# Reshaping a nanobody interface on a Bradyrhizobium protein

Our target is a phosphatidylglycerol lysyltransferase C-terminal domain-containing protein from Bradyrhizobium valentinum. The site spans several helices, a short stretch of strand and neighboring loops. Every structure and outcome here is computed, so what we say about binding is prediction rather than measurement.

The target sequence: MTNYYNVDELIRLKGKKFEGKRNLVRRFAGLNPKVRALQARDATVCIELQERWLSEQDADRDSAEEETSAAKVALQHFDSLPIEGVVVEIGQKLVGFAVGERLNSNMFVEHHEKAEREFKGGYEYVLHVLAANIAAEATFINRGQYLGIPGLRQAKLSWRPAGLVEKFSGRISF

The starting nanobody: DVQLQASGGGSVQAGGSLRLSCVASQNLDRFSAMGWYRQVPGSQRERVALIAEFSIIIAGSVEGRFTISRDNAKNSIYLQMNNLKPEDSAVYYCRARKGRSYWGQGTQVTVSS

In silico complex, binder last:
């Protein structure tokens, strides 16, 4: 299942359809998070967050392991891959990240995201700042095939944007 | 059509301060985000600071020294640059996003040792 998201909508979060997401983002923003570009030195902490997420998965364990393996490869080779990312910190603690890649002038593809479960609104805030920061030149963000697509395994063999954007539908989900 | 006019650049000694201004041709609430970018010839344009409704993002290289702000009544954003360093020398561009990015002409900042 692959969804397009309008970058401006993810930044503004206006209207009834975003009311719940806007409230979560506003609440998280009240924690005074620091947002910055993800760098290779962040890989270890981001991988630890990814692995904590994996350790909590019961259902769809094989898919969760595939997602974690792909995220680790991307993070371990961050400087050598055509990917960008954001990190979100509260205090000195990294509490969320996202990585993705510019496909073309209109499309940014988000490959991986994770947020600490203890911070309500973390996933919503990560997507908001990815849209506002890294995906700024794109019109749309595609949130990758890793989300809920059992049996599709293009990510490990193809870090190619074309494989991730073949089919789209317009529905907002976080 | 969105037009942005940046001003406030100039020459200053290291340790000094400058304040950049960017006036938009539309109310700022029409934009999803606004910010400041800079570019040294031969390099890629880099984000310095960005302001959106729920976030302010400052580049690590200028954190603690630069502050972004907005004044909706004047359709303007500002970049207060303190403790300037020679590596801050660049052309600074104002940016506003409304469906796509719109850019100002830029204003030169030169910081001498």
């Amino acid at each position: 299942m692959t969804n397009y998201y309008n970058v401006d909508e993810l930044i503004r979060l206006k209207g009834k359809k975003f009311e719940g997401k806007r409230n979560l983002v506003r609440r998280f923003a009240g924690l005074n998070p620091k947002v910055r570009a993800l760098q290779a030195r962040d890989a270890t902490v981001c991988i630890e967050l990814q692995e904590r997420w994996l350790s909590e998965q019961d259902a769809d364990r094989d898919s969760a392991e595939e997602e974690t393996s792909a995220a680790k490869v991307a993070l371990q080779h961050f400087d050598s891959l055509p990917i960008e990312g954001v990190v979100v910190e509260i205090g000195q603690k990294l509490v969320g990240f996202a990585v993705g890649e510019r496909l073309n002038s209109n499309m940014f593809v988000e490959h991986h995201e994770k947020a600490e479960r203890e911070f309500k609104g973390g996933y919503e805030y990560v997507l908001h700042v990815l849209a506002a920061n890294i995906a700024a030149e794109a019109t749309f963000i595609n949130r990758g095939q890793y989300l809920g697509i059992p049996g599709l395994r293009q990510a490990k063999l193809s870090w190619r944007p074309a494989g991730l954007v073949e089919k789209f539908s317009g529905r907002i989900s976080f | 059509d969105v037009q942005l006019q940046a001003s406030g650049g100039g020459s200053v000694q290291a340790g000094g301060s400058l304040r950049l201004s960017c006036v938009a041709s539309q109310n700022l609430d029409r934009f999803s985000a606004m910010g400041w970018y800079r570019q040294v010839p031969g390099s890629q344009r880099e984000r310095v600071a960005l302001i959106a409704e729920f976030s302010i993002i400052i580049a690590g290289s200028v954190e603690g020294r630069f502050t972004i702000s907005r004044d909706n009544a004047k359709n303007s954003i500002y970049l207060q640059m303190n403790n300037l360093k020679p590596e801050d020398s660049a052309v600074y561009y104002c940016r506003a996003r409304k469906g796509r990015s719109y850019w100002g002409q830029g204003t030169q900042v030169t910081v001498s040792s």

Numbering runs sequentially along each chain, without an antibody scheme. Initially, the binder's CDR1 meets target Asp8 and Arg12, while CDR3 reaches Asp8 and the loop around Glu137. In CDR2, Phe54 lies against target Leu13, Arg22, Val25, Arg26 and His128.

Changes are always in the binder. We compare each mutant with the reference, the best design so far, beginning with this one.

## 1. Positions 31 and 54

We change Phe31 to Tyr in CDR1 and Phe54 to Tyr in CDR2. The mutant is superior by the score and becomes the reference.

Tyr54 keeps the phenylalanine's packing and its backbone hydrogen bond to target Tyr125. A ring with a hydroxyl plausibly suits this mix of greasy and charged neighbors. Tyr31 loses a backbone hydrogen bond to target Arg12, while framework Arg47 gains a salt bridge to target Glu137. We cannot credit either change alone.

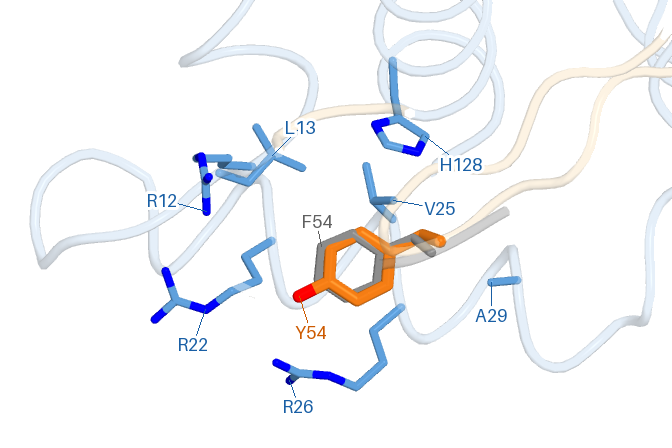
Phe54 to Tyr near target Leu13, Arg22, Val25, Arg26 and His128, with the old side chain gray, the new one orange and target residues blue. The close-ups each come from a single predicted structure, whose polar contacts are dashed; some don't hold up in repeat predictions, and the text doesn't count them.

## 2. Positions 53 and 57

Next come Glu53 to Pro and Ile57 to Met, both in CDR2. The calculation favors the pair, and we carry both forward.

Like the glutamate, Pro53 only grazes the target, though proline may stiffen the loop. Flexible Met57 keeps isoleucine's contacts with target Arg36 and Asn133, trading Val35, Val129 and Ala132 for Ala37. Binder Leu50 now packs against target Ala132.

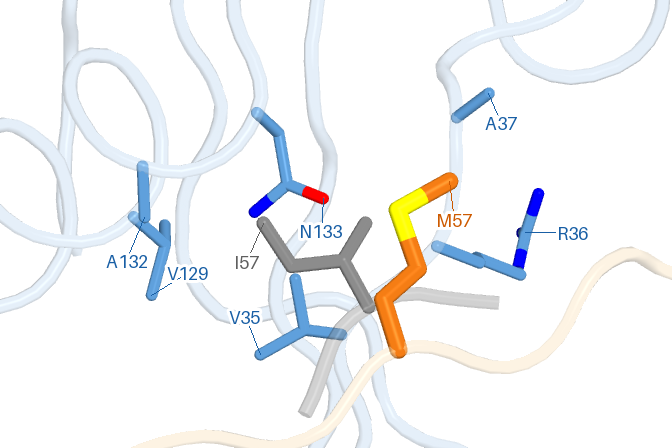
Ile57 to Met beside target Val35, Arg36, Ala37 and Asn133.

## 3. Positions 97 and 98

In CDR3, Arg97 to Ala with Lys98 to Arg is computed to be unfavorable.

Alanine gives up the arginine's salt bridge to target Asp8, its packing on Val7 and its hydrogen bond to the Ala138 backbone. Arg98 also puts positive charge near target Arg12. Either could contribute.

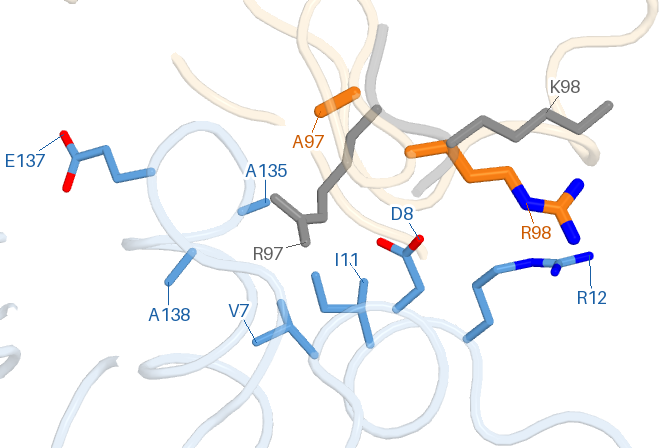
Arg97 to Ala and Lys98 to Arg near target Asp8, Arg12 and Ala135.

## 4. Positions 54 and 101

Tyr54 to Arg, together with Ser101 to Val in CDR3, is far inferior by the score.

The model cannot place this binder reliably, so we have no new contacts to read. Valine cannot make serine's hydrogen bond to target Glu137, and arginine would replace a well-packed ring with positive charge beside target Arg22 and Arg26.

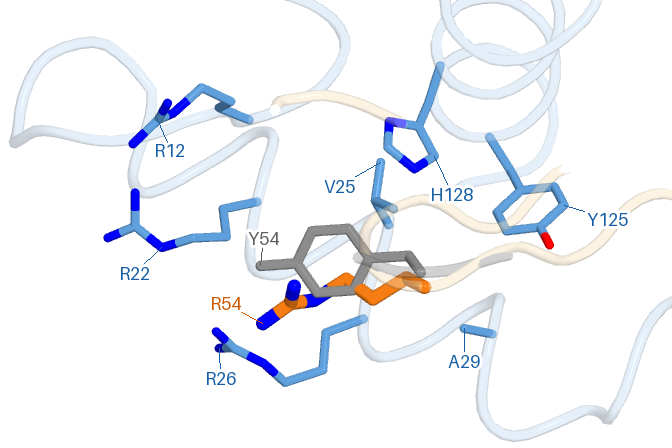
Tyr54 to Arg with target Arg22, Val25, Arg26 and His128.

## 5. Positions 30 and 52

We take Arg30 to Gln in CDR1 and Ala52 to Leu in CDR2. The calculation strongly disfavors this mutant.

Gln30 gains a backbone hydrogen bond to target Arg12, and Leu52 packs on target Ala132, which alanine only brushes. However, binder Leu50 loses that same partner, and Tyr54 loses its bond to target Tyr125. The branched leucine may be nudging CDR2 out of position.

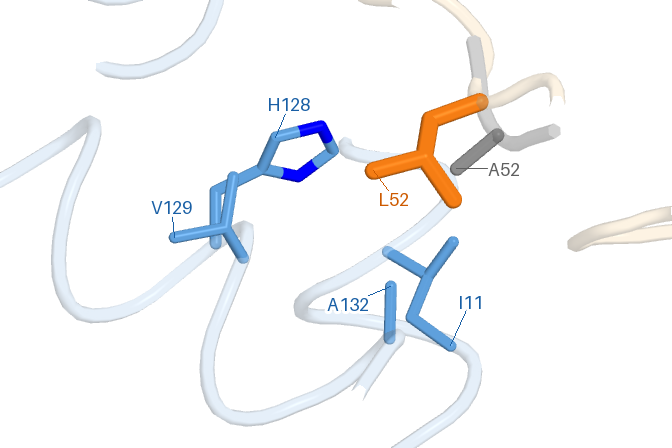
Ala52 to Leu among target Ile11, His128, Val129 and Ala132.

## 6. Positions 30 and 54

Arg30 to Ala with Tyr54 to Arg is computed to be highly unfavorable.

Arg54 retains the backbone hydrogen bond to target Tyr125 but none of the ring's packing. Ala30 adds a backbone bond to target Arg12. Both mutants with Arg54 fare badly, which casts suspicion on that shared change.

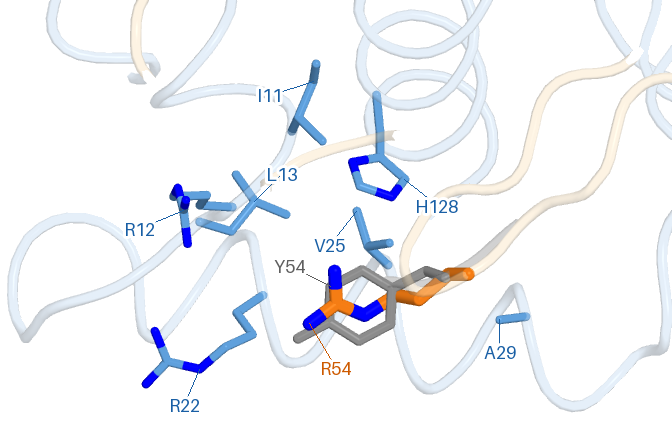
Tyr54 to Arg near target Leu13, Arg22, Val25 and His128.

## 7. Positions 29 and 52

Now we change Asp29 to Ser in CDR1 and Ala52 to Glu. The score is essentially unchanged, and the reference stays.

Serine loses aspartate's salt bridge to target Lys14 and backbone bond to Arg12. Glu52 hydrogen-bonds to target His128 and packs against it and Ala132. Gains may offset losses, and position 52 apparently can hold something larger than alanine.

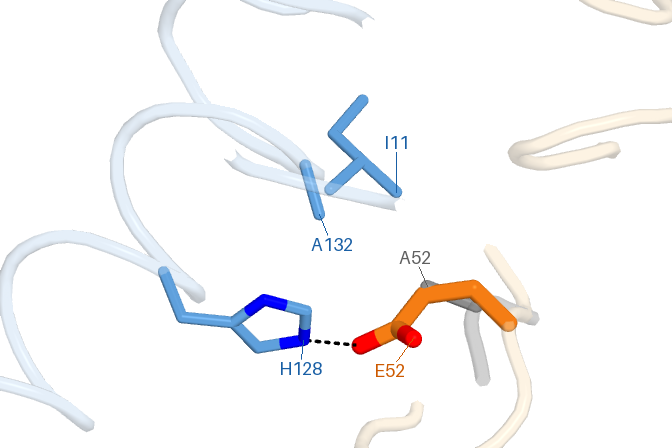
Ala52 to Glu beside target Ile11, His128 and Ala132.

## 8. Positions 30, 31 and 97

This mutant combines Arg30 to Thr, Tyr31 to Phe and Arg97 to Leu. It is neither favored nor disfavored by the calculation.

Leu97 exchanges the salt bridge to target Asp8 for nonpolar packing on Ala135. Thr30 gains a backbone bond to target Arg12, which either ring at 31 merely skims. The salt bridge seems dispensable in this setting.

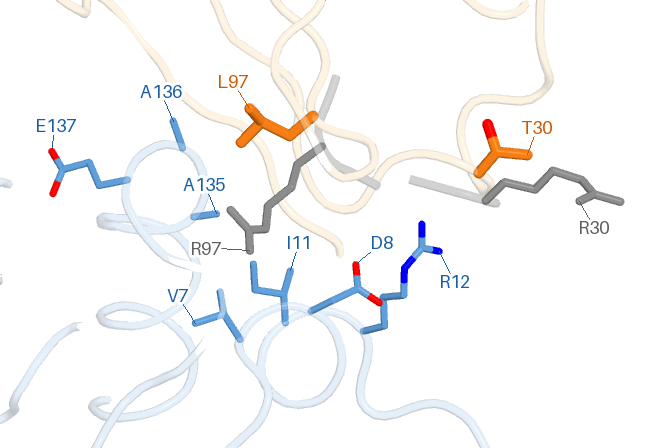
Arg97 to Leu and Arg30 to Thr with target Asp8, Arg12 and Ala135.

## 9. Positions 54, 95 and 97

Here we have Tyr54 to Glu, plus Arg95 to Tyr and Arg97 to Tyr in CDR3. By the score, the result is much inferior.

Glu54 forms a salt bridge with target Arg26 but loses Leu13, Arg22, His128 and the Tyr125 bond. Tyr95 engages target Ala136, and Tyr97 packs on target Val7, Asp8, Ile11 and Ala135. Complementary charge at 54 may be a poor substitute for a broad ring.

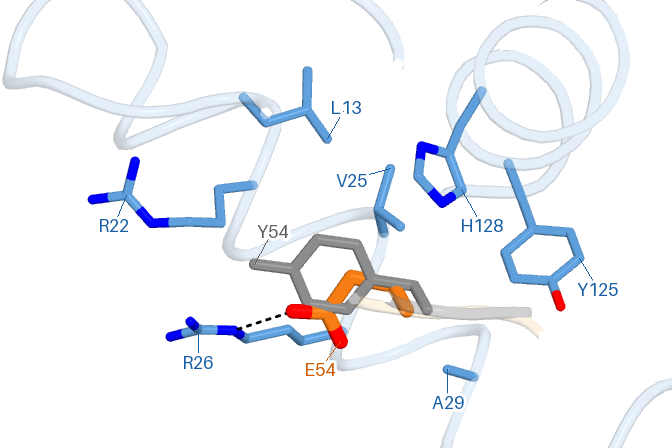
Tyr54 to Glu among target Arg22, Val25, Arg26 and His128.

## 10. Positions 31 and 97

Tyr31 to Phe with Arg97 to Leu is computed to be about neutral.

Leu97 rests on target Ala135 and Ala136 instead of pairing with Asp8, and Phe31 stays at the fringe. This is mutant 8 without Thr30, so that threonine appears to matter little.

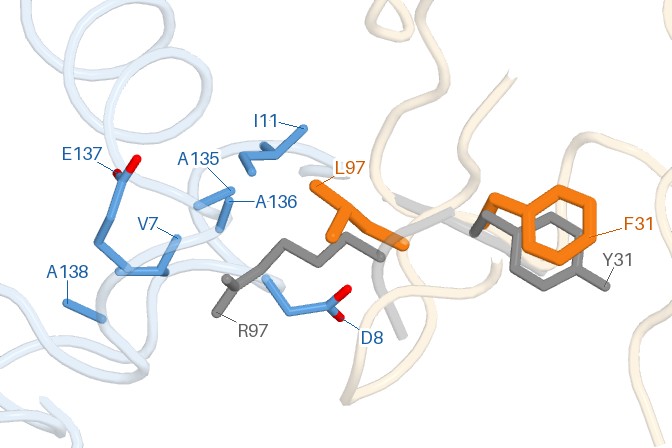
Arg97 to Leu and Tyr31 to Phe, shown with target Asp8, Ala135 and Ala136.

## 11. Positions 54 and 56

Within CDR2, we change Tyr54 to Asp and Ile56 to Val. The pair is heavily disfavored by the calculation.

Position 56 hardly reaches target Val35 with either side chain. Short Asp54 keeps only the Val25 packing and the backbone bond to target Tyr125, and neighboring Ser55 loses its hydrogen bond to target His128. The missing ring is the likelier cause.

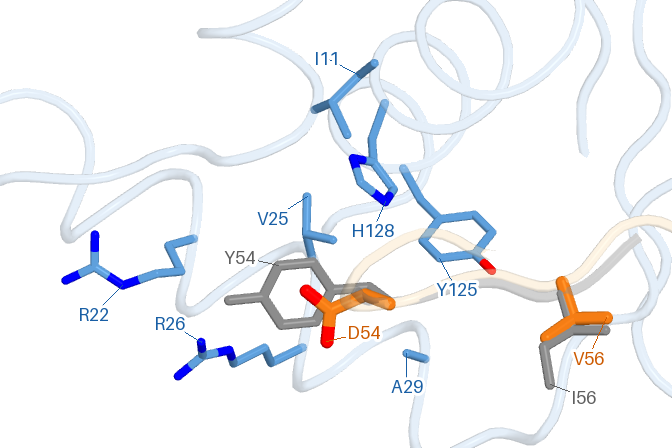
Tyr54 to Asp and Ile56 to Val near target Val25, Tyr125 and His128.

## 12. Positions 29 and 50

Asp29 to Asn, with Leu50 to Thr in CDR2, leaves the score about level.

Uncharged Asn29 drops the salt bridge to target Lys14 but keeps the backbone bond to Arg12. Thr50 swaps leucine's packing on target Ala132 for packing and a hydrogen bond with Asn133, apparently a fair exchange.

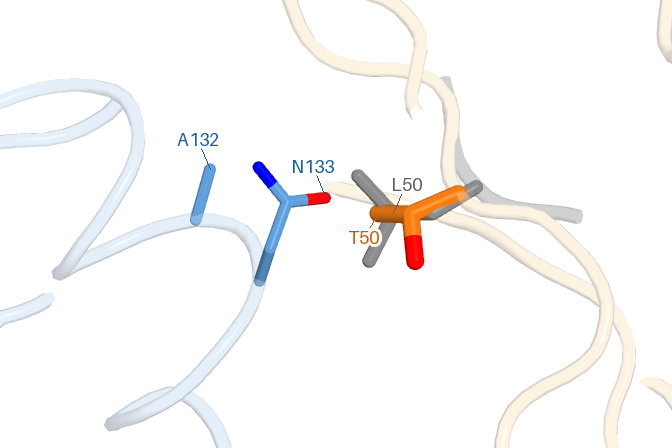
Leu50 to Thr beside target Ala132 and Asn133.

## 13. Positions 31, 32 and 54

We combine Tyr31 to Asp and Ser32 to Asn in CDR1 with Tyr54 to Ile. This is computed to be very unfavorable.

Asp31 gains a salt bridge to target Lys14, but Asn32 loses serine's hydrogen bond to target Asp8 and its snug packing. Ile54 packs only on target Val25 and His128. Hydrophobicity alone may not suffice there, though the losses at 32 could also count.

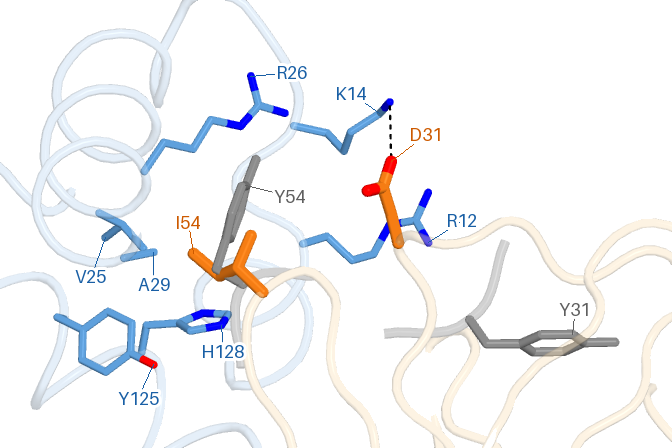
Tyr54 to Ile and Tyr31 to Asp with target Arg12, Lys14, Val25 and His128.

## 14. Positions 29, 97 and 101

The mutant with Asp29 to Glu, Arg97 to Pro and Ser101 to Asn is inferior by the score.

Glu29 loses the links to target Arg12 and Lys14, and Asn101 loses the bond to target Glu137. Pro97 packs on target Ala135, but the arginine's contacts disappear, as does binder Gly99's backbone bond to target Asp8. Several modest losses may add up.

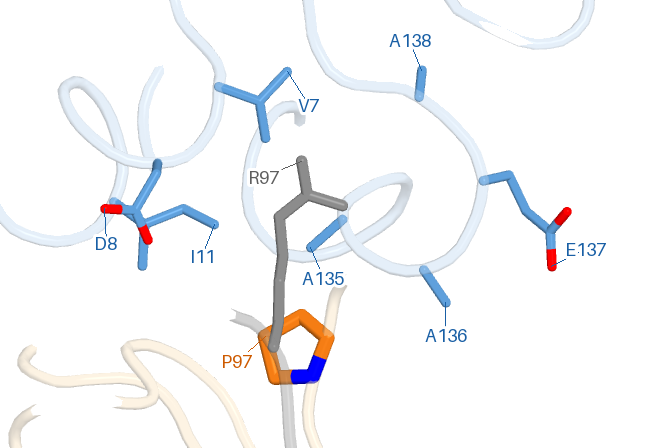
Arg97 to Pro near target Asp8, Ala135 and Glu137.

## 15. Positions 97 and 100

In CDR3, we try Arg97 to Trp and Arg100 to Phe. The calculation shows no clear preference.

Like leucine, tryptophan leaves target Asp8 and lies against Ala135 and Ala136, so this loop seems to accept sizable nonpolar groups. Arg100 only brushes target Glu137, and Phe100 finds no lasting partner.

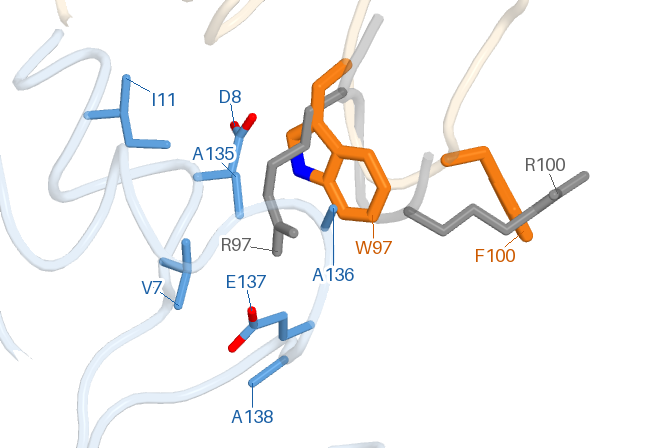
Arg97 to Trp and Arg100 to Phe near target Ala135, Ala136 and Glu137.

## 16. Positions 29, 53 and 98

Asp29 to Asn, Pro53 to Trp and Lys98 to Glu are together disfavored by the calculation.

Asn29 again gives up the salt bridge to target Lys14. Trp53 and its neighbor Tyr54 gain packing on target Arg12, while position 98 stays peripheral. These contacts do not readily explain the decline, although losing proline's rigidity might.

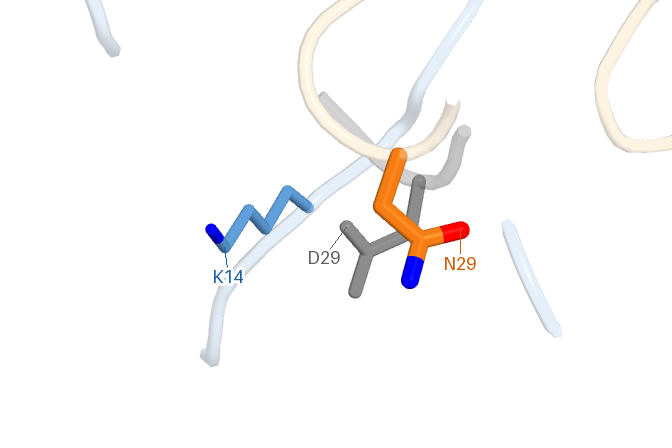
Asp29 to Asn beside target Lys14.

## 17. Positions 31, 97 and 98

We combine Tyr31 to Phe, Arg97 to Ala and Lys98 to Arg. This mutant is computed to be favorable and becomes the reference.

Ala97 forgoes the salt bridge to target Asp8 and packs on Ala135, whose backbone now hydrogen-bonds to binder Arg95. Arg98 lightly touches target Asp8, without the close approach to Arg12 seen in mutant 3. Only Phe31 separates these two mutants, so it makes the difference in this background. Its own faint contact with target Arg12 does not explain why.

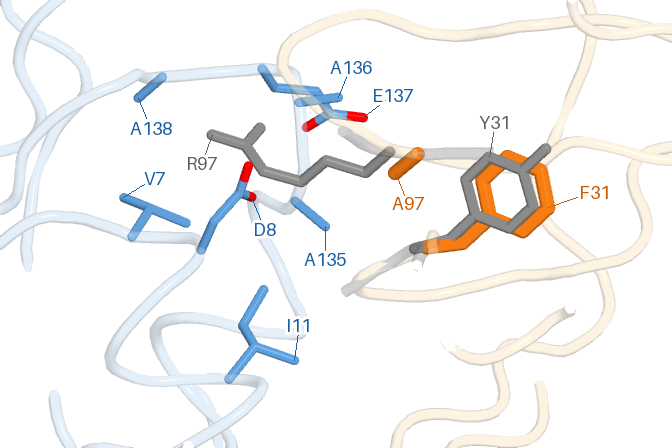
Arg97 to Ala and Tyr31 to Phe, shown with target Asp8, Ile11 and Ala135.

## What this target wants

Mutant 17 is our best design, far superior to the start by the score, with a confidently predicted interface. It carries Pro53, Tyr54, Met57, Ala97 and Arg98, with Phe31 restored.

Its sequence: DVQLQASGGGSVQAGGSLRLSCVASQNLDRFSAMGWYRQVPGSQRERVALIAPYSIMIAGSVEGRFTISRDNAKNSIYLQMNNLKPEDSAVYYCRAARGRSYWGQGTQVTVSS

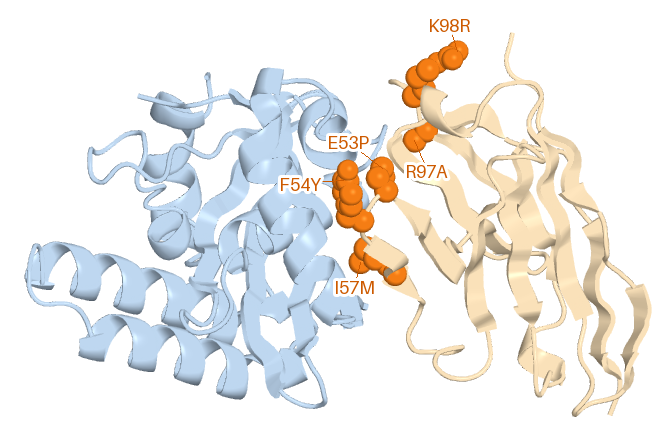
The final complex, with the target pale blue, the binder pale orange and side chains that differ from the start as orange spheres.

Above all, the predictions favor an aromatic ring at binder position 54, spanning target Leu13, Arg22, Val25, Arg26 and His128. Every mutant with Arg, Glu, Asp or Ile there fares far worse, though each carries other changes too.

Around that ring, the favored design uses small polar side chains: Ser32 bonds to target Asp8, and Ser55 to target His128. Nonpolar Leu50, Pro53 and Met57 cover target Ala132, Ile11 and Val35, respectively, although threonine also seems acceptable at 50. The framework contributes charged residues, with Glu63 pairing with target Lys14's counterpart on the strand, Lys34, and Arg47 hydrogen-bonding to target Asn133.

In CDR3, Arg95 bonds to the backbone of target Ala135. Position 97 can either pair with target Asp8 or offer a nonpolar group to Ala135, but alanine there, with Arg98, is favored only alongside Phe31.

The predictions counsel caution with Leu52 and Trp53, each seen only in a disfavored combination. Most clearly, they argue against giving up the ring at 54, even for a new salt bridge.